# Substitutions in an antibody Fv against a FixH family protein

Target, a FixH family protein from Niallia: MEVVIETPETIKVNEEVVIKVLVTQGDEKVEDADKVEFEINKSGEETSEKIIGRHKGDGIYFITKTFQDVGEYSVIAHVTARDMYNMPKKEFTVVPAE

Starting Fv, numbered sequentially along each chain: VH: EVQLLESGGGLVQPGGSLRLSCAASGFTFSKYAMSWVRQAPGKGLEWVSAIIGGIRITYYADSVKGRFTISRDNSKNTLYLQMNSLRAEDTAVYYCARRPPGNFWALDLWGRGTLVTVSS VL: QSVLTQPPSVSAAPGQKVTISCSGSSSISENNEFSWYQQLPGTAPKLLIYDDDERPSGIPDRFSGSKSGTSATLGITGLQTGDEADYYCGTLEDSTYAWVFGGGTKLTVL

Here is the predicted structure of the unmutated complex.
């Protein structure tokens, strides 16, 4: 089972963004995930935010989020489907609105 | 016809044990996450337990952890709830309910419930 | 302190409109989706609304749902005596993956 995170590498503060994953198994889009959870951490902080994703269709699961603080962030997508588990990680930067 | 049918309820003394069953028909049982939800007489709905990821991932309400065990047999299309160390506050109608694949926030089919009474 | 808070009761006459609120605590994400369940007297709950505002097949369009932030609203128009029931909102609580239900709202049609 493959899980690919899609985010912009650069996100502006106070703008709503979509963070999503495509979940596949071979050529099949996995529309029957049991759990999709996005874990967002700001670099230098001990705690993270965990958000349950929605299914858009076609194996795409997503959240919407508005970031209020500039900095370096990571997202881990925790995906359970078909008795398998995968947790890819992607880093991105939140910059001022200009 | 798509349905869920609970059985195994009854009268039991405090400290006793009881096993509930939920028979599924009319759909591919193995594709659905399943939950037990209970309702004490005159009270609201209380989630008890869920089983997802086939048979491997289970969740429990704090009030039942260590006492109740959820399980399923996909070859028999049956969900189970083993209830041990029963207490008076476990008295309720117990419903089984299913969650559609890929939807985490809906229980789209409910059984008619089975009554468990815990009393001396 | 409930994770989901509903009024204990609402009432209106046949043909009128009511709304039932469901207010989520800070443990509920704005990304969560809400479902609504109707429990007619003496029966099991039945799914009424899912994904905040979608109706299952067979649910009349007099039933509607909406969400604002972490709060959900069920709307019922053209009230009928057969709508007299208990109504529950439900969702998953983030981080624990536990299901939570509101305390329920008793609708009386006068």
């Amino acid at each position: 089972m493959e899980v690919v995170i899609e985010t912009p590498e650069t996100i502006k503060v106070n703008e709503e963004v979509v963070i999503k994953v495509l979940v596949t198994q071979g050529d099949e889009k996995v529309e029957d995930a049991d759990k999709v959870e996005f874990e967002i951490n700001k670099s230098g902080e001990e705690t993270s935010e965990k958000i349950i994703g929605r299914h858009k269709g076609d194996g795409i699961y997503f959240i919407t989020k508005t970031f209020q603080d500039v900095g370096e962030y990571s997202v881990i997508a925790h995906v359970t489907a078909r008795d398998m588990y995968n947790m890819p990680k992607k880093e991105f930067t939140v910059v001022p609105a200009e | 016809e798509v349905q869920l049918l609970e059985s195994g309820g009854g009268l039991v003394q405090p400290g006793g044990s009881l096993r509930l069953s939920c028979a599924a028909s009319g759909f591919t049982f193995s594709k659905y996450a399943m939950s037990w939800v209970r309702q004490a007489p005159g009270k609201g709905l209380e989630w008890v337990s869920a089983i997802i990821g086939g048979i491997r991932i289970t969740y429990y309400a704090d009030s039942v952890k260590g006492r109740f065990t959820i399980s399923r047999d996909n070859s028999k299309n049956t969900l189970y709830l083993q209830m041990n160390s029963l207490r008076a506050e476990d008295t309720a109608v117990y419903y089984c309910a299913r969650r559609p694949p890929g939807n985490f926030w809906a229980l789209d089919l409910w059984g008619r419930g089975t009554l468990v009474t815990v009393s001396s | 302190q409930s994770v989901l808070t509903q009024p204990p009761s609402v009432s209106a006459a046949p043909g009128q409109k009511v709304t039932i609120s469901c207010s989520g605590s800070s443990s509920i994400s704005e990304n969560n989706e809400f479902s609504w369940y109707q429990q007619l007297p003496g029966t099991a709950p039945k799914l009424l609304i899912y994904d905040d505002d979608e109706r299952p097949s067979g649910i009349p369009d007099r039933f509607s749902g909406s969400k604002s932030g972490t709060s959900a609203t069920l709307g019922i128009t053209g009230l009928q005596t057969g709508d007299e029931a208990d109504y529950y909102c439900g969702t998953l609580e983030d981080s624990t993956y536990a299901w939570v239900f509101g305390g329920g709202t008793k609708l009386t049609v006068l």

All structures and binding outcomes here were computed, not measured.

## Heavy-chain Ile57→Phe/Gly102→Asn/Phe104→Tyr and light-chain Glu33→Ile

Heavy-chain Ile57 rested against target Thr80, Gly102 grazed the surface near target Ala33, and Phe104 nestled among target Ala33 to Val36, Ile52 and Tyr61. Light-chain Glu33 formed a salt bridge with target Arg54. In silico, the four substitutions lowered affinity sharply, and the starting design remained the incumbent. No reliable pose emerged to explain the loss.

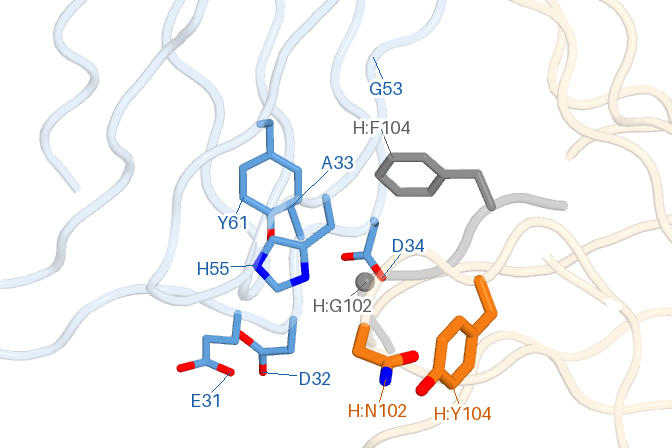
Heavy-chain Phe104→Tyr/Gly102→Asn overlaid on the earlier pose, with old side chains gray, new ones orange and target residues, including Ala33 and Tyr61, blue. The close-ups each come from a single predicted structure, whose polar contacts are dashed; the text follows the consensus of the predictions, so the two can differ.

## Heavy-chain Tyr59→Trp/Pro101→Gly/Phe104→Val and light-chain Tyr97→Thr

Besides Phe104, this step replaced heavy-chain Tyr59, which brushed target Lys35, and Pro101, which lay against target Asp32. Light-chain Tyr97 contacted target Lys35 and Ile52 and hydrogen-bonded to the Val36 backbone. Owing to these substitutions, the modelled complex weakened greatly. Its geometry was uncertain, and no single substitution could be blamed.

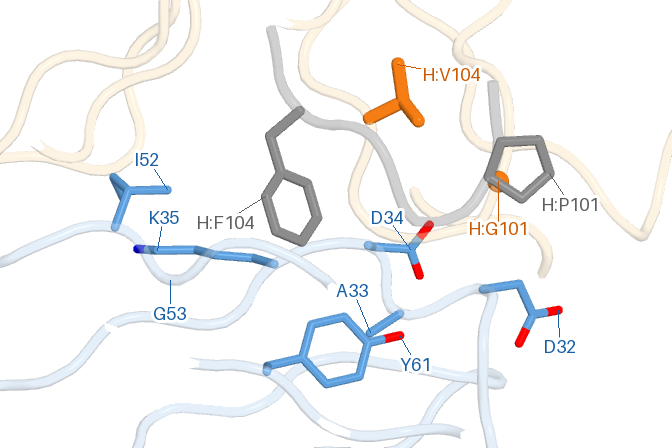
Heavy-chain Phe104→Val/Pro101→Gly with target Asp32, Ile52 and Tyr61.

## Heavy-chain Pro101→Arg/Gly102→Val/Phe104→Met and light-chain Tyr97→Asp

The original residues together covered target Asp32 to Val36, Ile52 and Tyr61. With their replacement, the Fv likely ranked far below the incumbent as a binder. It could not be placed reliably, leaving the cause unresolved.

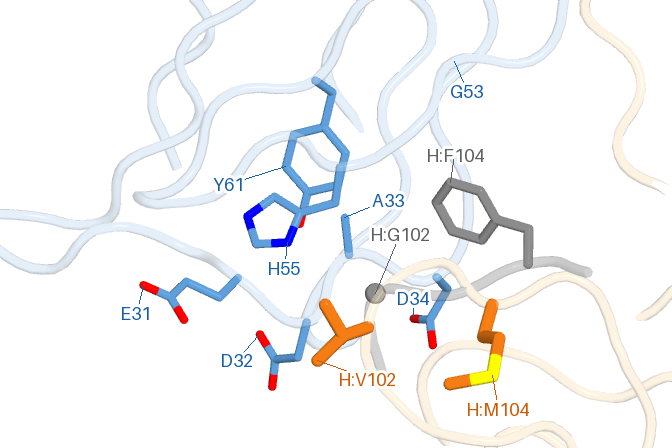
Heavy-chain Phe104→Met/Gly102→Val with target Ala33, His55 and Tyr61.

## Light-chain Glu33→Ala

Glu33, in CDR-L1, lay against target Arg54 and paired with its charge. The short version for alanine here: likely better binding, and a new incumbent.

Light-chain Ala33 still touched target Arg54, whose salt bridge passed to light-chain Asp52. Heavy-chain Trp105 gained a hydrogen bond to the target Gly53 backbone. The smaller side chain may have let the arginine and its neighbours settle more favorably.

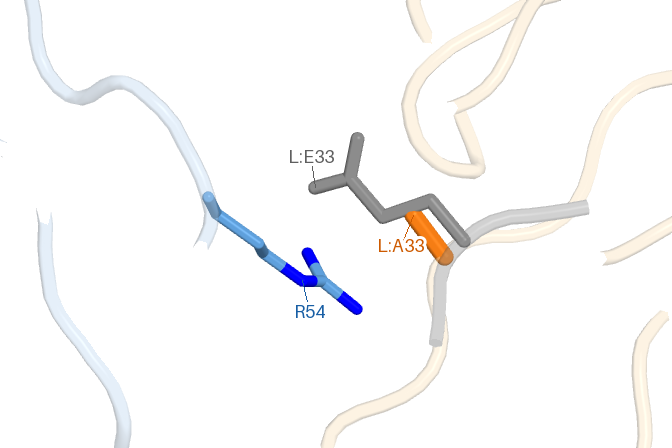
Light-chain Glu33→Ala with target Arg54.

## Heavy-chain Gly54→Arg/Gly102→Lys/Phe104→Leu and light-chain Asp94→Arg

Heavy-chain Gly54 had no steady partner, Gly102 shared a backbone hydrogen bond with target Ala33, and Phe104's contacts now included target Gly53. Light-chain Asp94 skimmed target Lys50 and Ile52. The binder was altered at all four positions. Its predicted grip stayed about as it was, and the incumbent stood.

Heavy-chain Arg54 reached target Asp83, while Lys102 formed a salt bridge with target Glu31 and a backbone hydrogen bond to target His55. Heavy-chain Leu104 made only glancing contacts, and light-chain Arg94 no steady ones. The new interactions may have offset the lost aromatic packing.

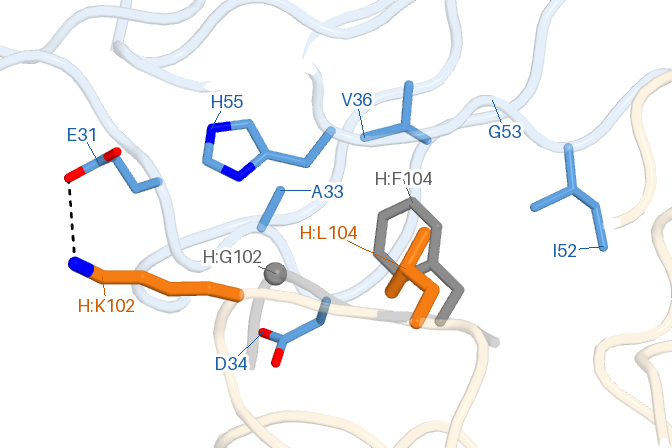
Heavy-chain Phe104→Leu/Gly102→Lys with target Glu31, Ile52 and His55.

## Heavy-chain Phe104→Asn

The phenyl ring spanned target Ala33 to Val36, Ile52, Gly53 and Tyr61. It was through asparagine alone that the binder was modified, and its predicted affinity fell steeply. Asn104 merely grazed target Asp34 and Gly53, and heavy-chain Trp105 lost its bond to the latter. A short polar amide apparently could not replace the ring's broad hydrophobic surface.

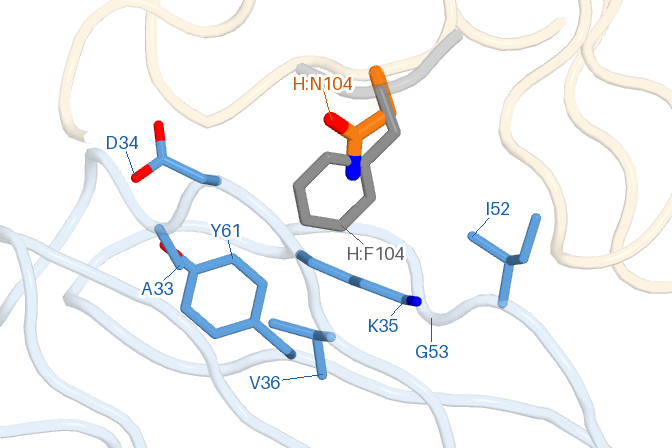
Heavy-chain Phe104→Asn with target Val36, Ile52 and Tyr61.

## Light-chain Ala33→Asn

This step revisited the alanine resting against target Arg54. In silico, asparagine lowered affinity greatly. Although Asn33 hydrogen-bonded to that arginine, light-chain Asp52 lost its salt bridge, heavy-chain Trp105 its bond to target Gly53, and heavy-chain Phe104 its contact with target Ala33. Like glutamate, asparagine seemed to engage the arginine at the expense of a better surrounding arrangement.

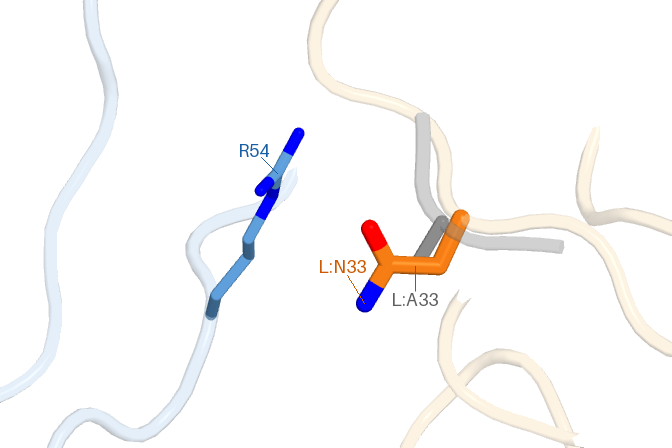
Light-chain Ala33→Asn with target Arg54.

## Heavy-chain Gly102→Leu

Gly102 was hydrogen-bonded, backbone to backbone, with target Ala33. Owing to leucine, the modelled complex weakened severely. Leu102 lacked that bond and only brushed target His55. Heavy-chain Phe104 lost its packing against target Ile52 and Gly53, and heavy-chain Trp105 its hydrogen bond. Leucine probably displaced CDR-H3 without compensation, whereas the similarly large lysine had found polar partners.

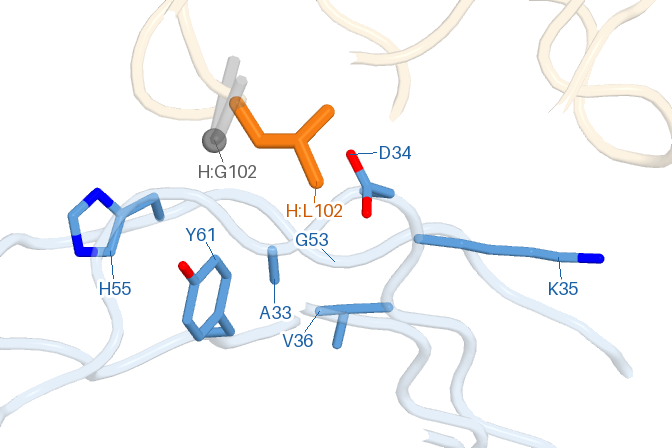
Heavy-chain Gly102→Leu with target Ala33, Gly53 and His55.

## Heavy-chain Tyr59→Arg and light-chain Ser29→His/Asn31→Gly/Leu92→Asp

Heavy-chain Tyr59 hydrogen-bonded to target Lys35. Light-chain Ser29 grazed target Ile51, Leu92 lay against target Ile52, and Asn31 bonded with target Ile52, Arg54 and Thr64. With these substitutions, the Fv likely ranked far below the incumbent. No dependable pose resulted. Removing the amide or placing a charge beside isoleucine could have hurt, but neither was isolated.

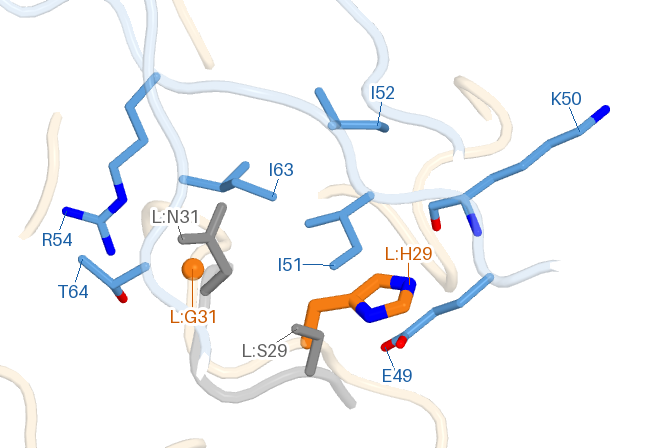
Light-chain Asn31→Gly/Ser29→His overlaid on the earlier pose, with target Ile51, Ile63 and Thr64.

## Light-chain Tyr97→Glu

Tyr97 contacted target Lys35 and Ile52 and bonded to the Val36 backbone. The short version for glutamate: likely no change in binding, so the incumbent stayed. Glu97 kept only target Lys35 as a partner but added a salt bridge to it, which plausibly balanced the losses.

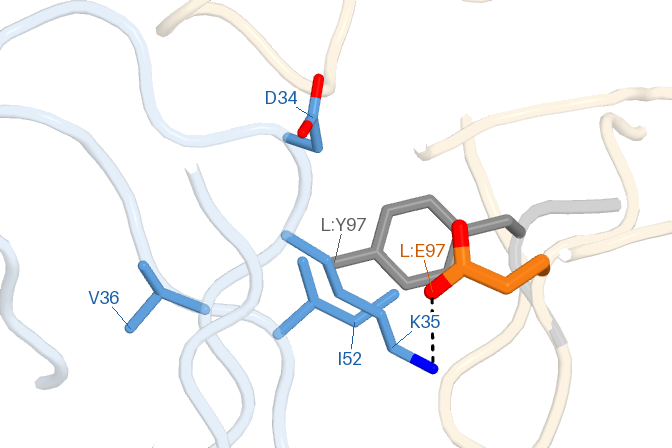
Light-chain Tyr97→Glu with target Lys35, Val36 and Ile52.

## Light-chain Asn32→Lys

Asn32 hydrogen-bonded to target Arg54 through its backbone. The binder was altered by lysine here, and its predicted grip was thereby loosened. That bond survived, but those from heavy-chain Trp105 to target Gly53 and light-chain Tyr97 to target Val36 disappeared. The cost appeared indirect, perhaps a shift caused by the longer, positive side chain.

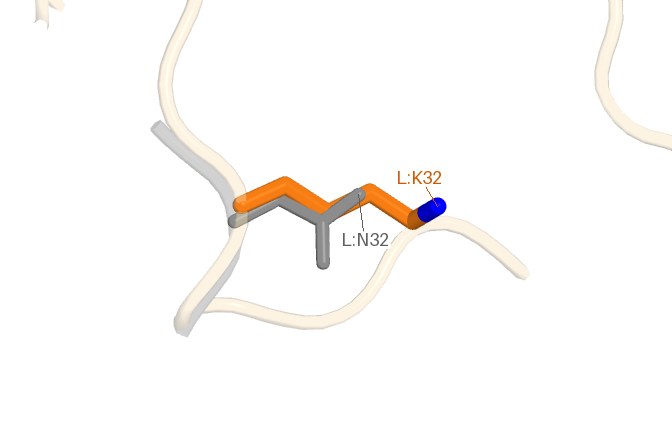
Light-chain Asn32→Lys, with no target residue near enough to draw.

## Heavy-chain Trp105→Tyr

Trp105, in CDR-H3, lay across target Ile52 and Arg54 and bonded to the Gly53 backbone. It was through tyrosine that the binder was modified, and its predicted affinity rose, making this variant the incumbent. Tyr105 kept both packing partners and bonded instead to the target Ile52 backbone. The smaller ring may have fitted better while still offering a hydrogen bond to the strand.

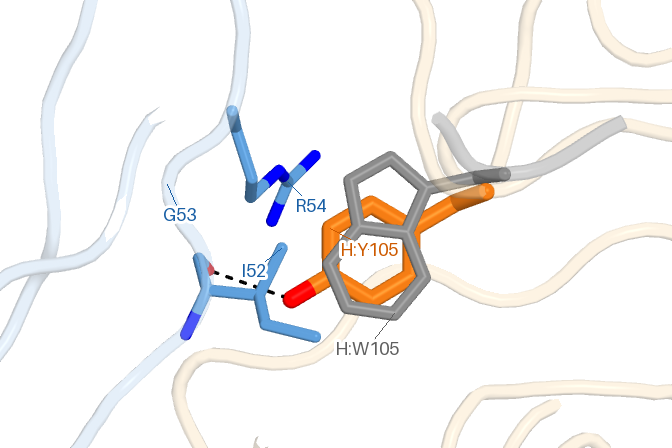
Heavy-chain Trp105→Tyr with target Ile52, Gly53 and Arg54.

## Heavy-chain Ile52→Leu/Gly53→Ser/Ile55→Leu and light-chain Ser29→Asn

In CDR-H2, heavy-chain Ile52 and Gly53 grazed target Asp34. Neither heavy-chain Ile55 nor light-chain Ser29 had a steady partner. In silico, the substitutions raised affinity, and all four were carried forward.

Heavy-chain Leu52 settled against target Asp34 and Lys35, and Leu55 against target Thr80 and Asp83. Target Asp34 gained hydrogen bonds from heavy-chain Ser53 and Gly54 and a salt bridge with heavy-chain Arg99. Light-chain Asn29 bonded to target Glu49 and touched Ile51. Surrounding the aspartate with donors plausibly helped, although no substitution could be credited separately.

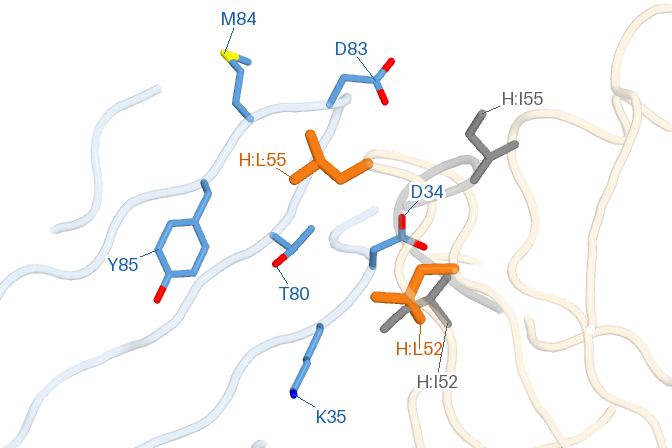
Heavy-chain Ile55→Leu/Ile52→Leu, with the old binder overlaid on the new pose beside target Asp34, Lys35, Thr80 and Asp83.

## Heavy-chain Gly54→Phe and light-chain Ala33→Pro/Asp52→Tyr/Asp94→Asn

The heavy-chain Gly54 backbone bonded to target Asp34. Light-chain Ala33 and Asp52 held target Arg54, while Asp94 skimmed target Lys50 to Ile52. Owing to these substitutions, the modelled complex weakened.

Heavy-chain Phe54 added packing against target Asp34 and Ala81 to Asp83. Light-chain Pro33 still touched target Arg54, and light-chain Asn94 remained peripheral. However, the arginine lost its salt bridge and its bond with light-chain Asn31, and heavy-chain Tyr59 lost its bond to target Lys35. These polar losses may have outweighed the added packing.

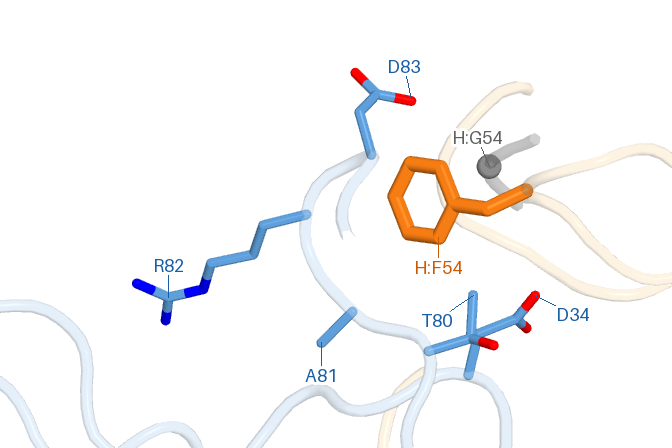
Heavy-chain Gly54→Phe with target Asp34, Ala81, Arg82 and Asp83.

## Light-chain Asn31→Arg

Asn31 sat against target Ile51 and Ile63, bonded to the target Ile52 and Thr64 backbones, and engaged target Arg54 through its own backbone. With arginine, the Fv likely ranked far below the incumbent as a binder. Arg31 retained only target Thr64, and light-chain Asn29 lost both partners. The compact amide had probably bridged two strands at a spacing unsuited to a long side chain.

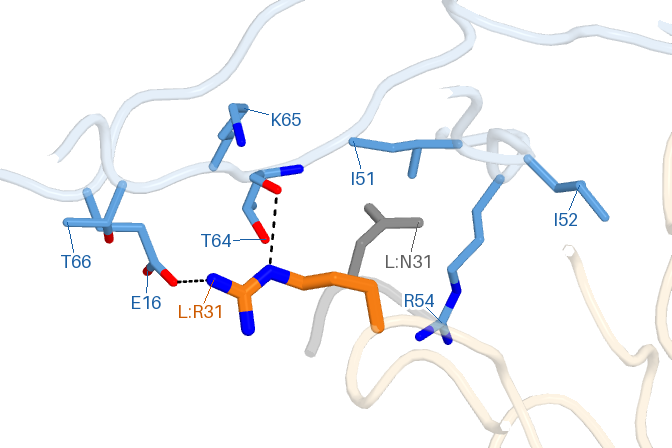
Light-chain Asn31→Arg with target Ile51, Ile52 and Thr64.

## Light-chain Tyr97→Phe

Tyr97 now rested on target Lys35 and Ile52 without its earlier hydrogen bond. The short version for phenylalanine: likely no change in binding, and the incumbent kept tyrosine. Phe97 preserved both contacts amid some packing shifts elsewhere, suggesting that the hydroxyl was dispensable.

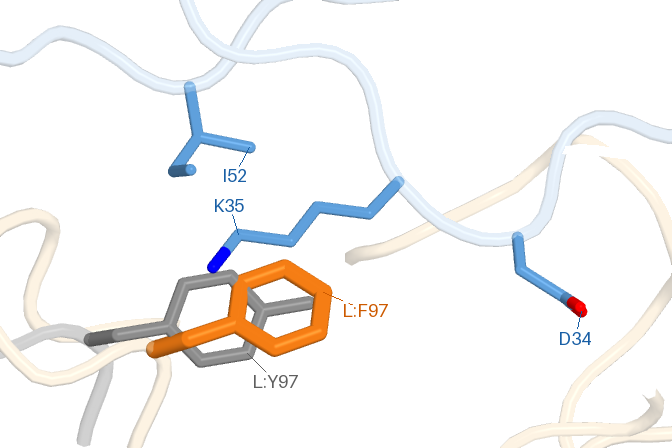
Light-chain Tyr97→Phe with target Asp34, Lys35 and Ile52.

## Heavy-chain Tyr59→Trp/Gly102→Tyr and light-chain Asp94→Glu/Tyr97→Met

Heavy-chain Tyr59 and Gly102 bonded to target Lys35 and Ala33, respectively. Light-chain Asp94 brushed target Lys50 to Ile52, and Tyr97 contacted target Lys35 and Ile52. The binder was altered at these positions, and its predicted grip was thereby greatly loosened. No trustworthy pose emerged. Tyrosine at heavy-chain position 102 may have disturbed the loop as leucine seemed to, but it was not tested alone.

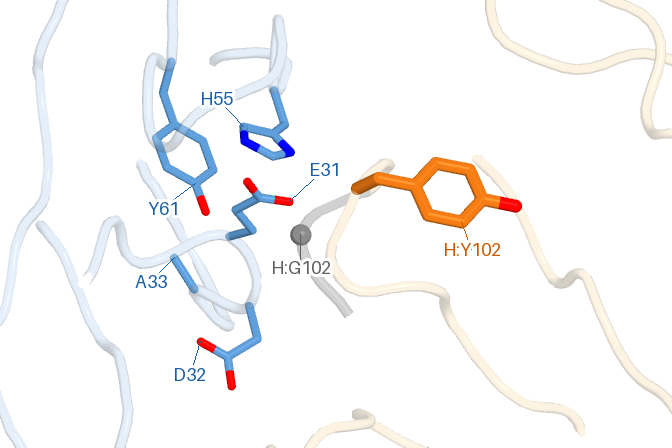
Heavy-chain Gly102→Tyr with target Glu31, Ala33 and His55.

## The resulting design and the target's preferences

The best design combined heavy-chain Ile52→Leu/Gly53→Ser/Ile55→Leu/Trp105→Tyr with light-chain Ser29→Asn/Glu33→Ala. It had a confidently modelled interface and was predicted to bind far better than the starting Fv.

Its sequence: VH: EVQLLESGGGLVQPGGSLRLSCAASGFTFSKYAMSWVRQAPGKGLEWVSAILSGLRITYYADSVKGRFTISRDNSKNTLYLQMNSLRAEDTAVYYCARRPPGNFYALDLWGRGTLVTVSS VL: QSVLTQPPSVSAAPGQKVTISCSGSSSINENNAFSWYQQLPGTAPKLLIYDDDERPSGIPDRFSGSKSGTSATLGITGLQTGDEADYYCGTLEDSTYAWVFGGGTKLTVL

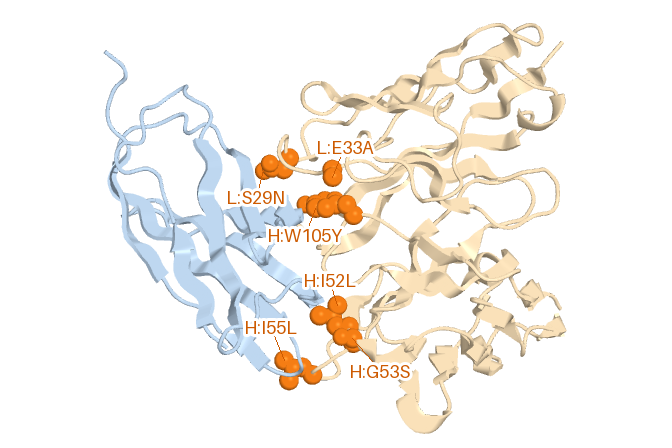
The final complex, with the target pale blue, the binder pale orange and side chains differing from the start as orange spheres.

The predictions favored an aromatic core around target Ile52, formed by heavy-chain Phe104 and Tyr105, with light-chain Asn31 bonding to the nearby strands. Target Arg54 was best served by a small residue at light-chain position 33 and an acid at light-chain position 52. Around target Asp34 and Lys35, they favored the donors of heavy-chain Ser53, Tyr59 and Arg99, flanked by heavy-chain Leu52 and Leu55, although these were not assessed individually. Light-chain position 97 accepted tyrosine, phenylalanine or glutamate.

They disfavored a small polar residue at heavy-chain position 104 and uncompensated bulk in place of heavy-chain Gly102. On the light chain, the side chains to avoid were long basic ones at positions 31 and 32, and polar ones at position 33, even when these bonded directly to the target.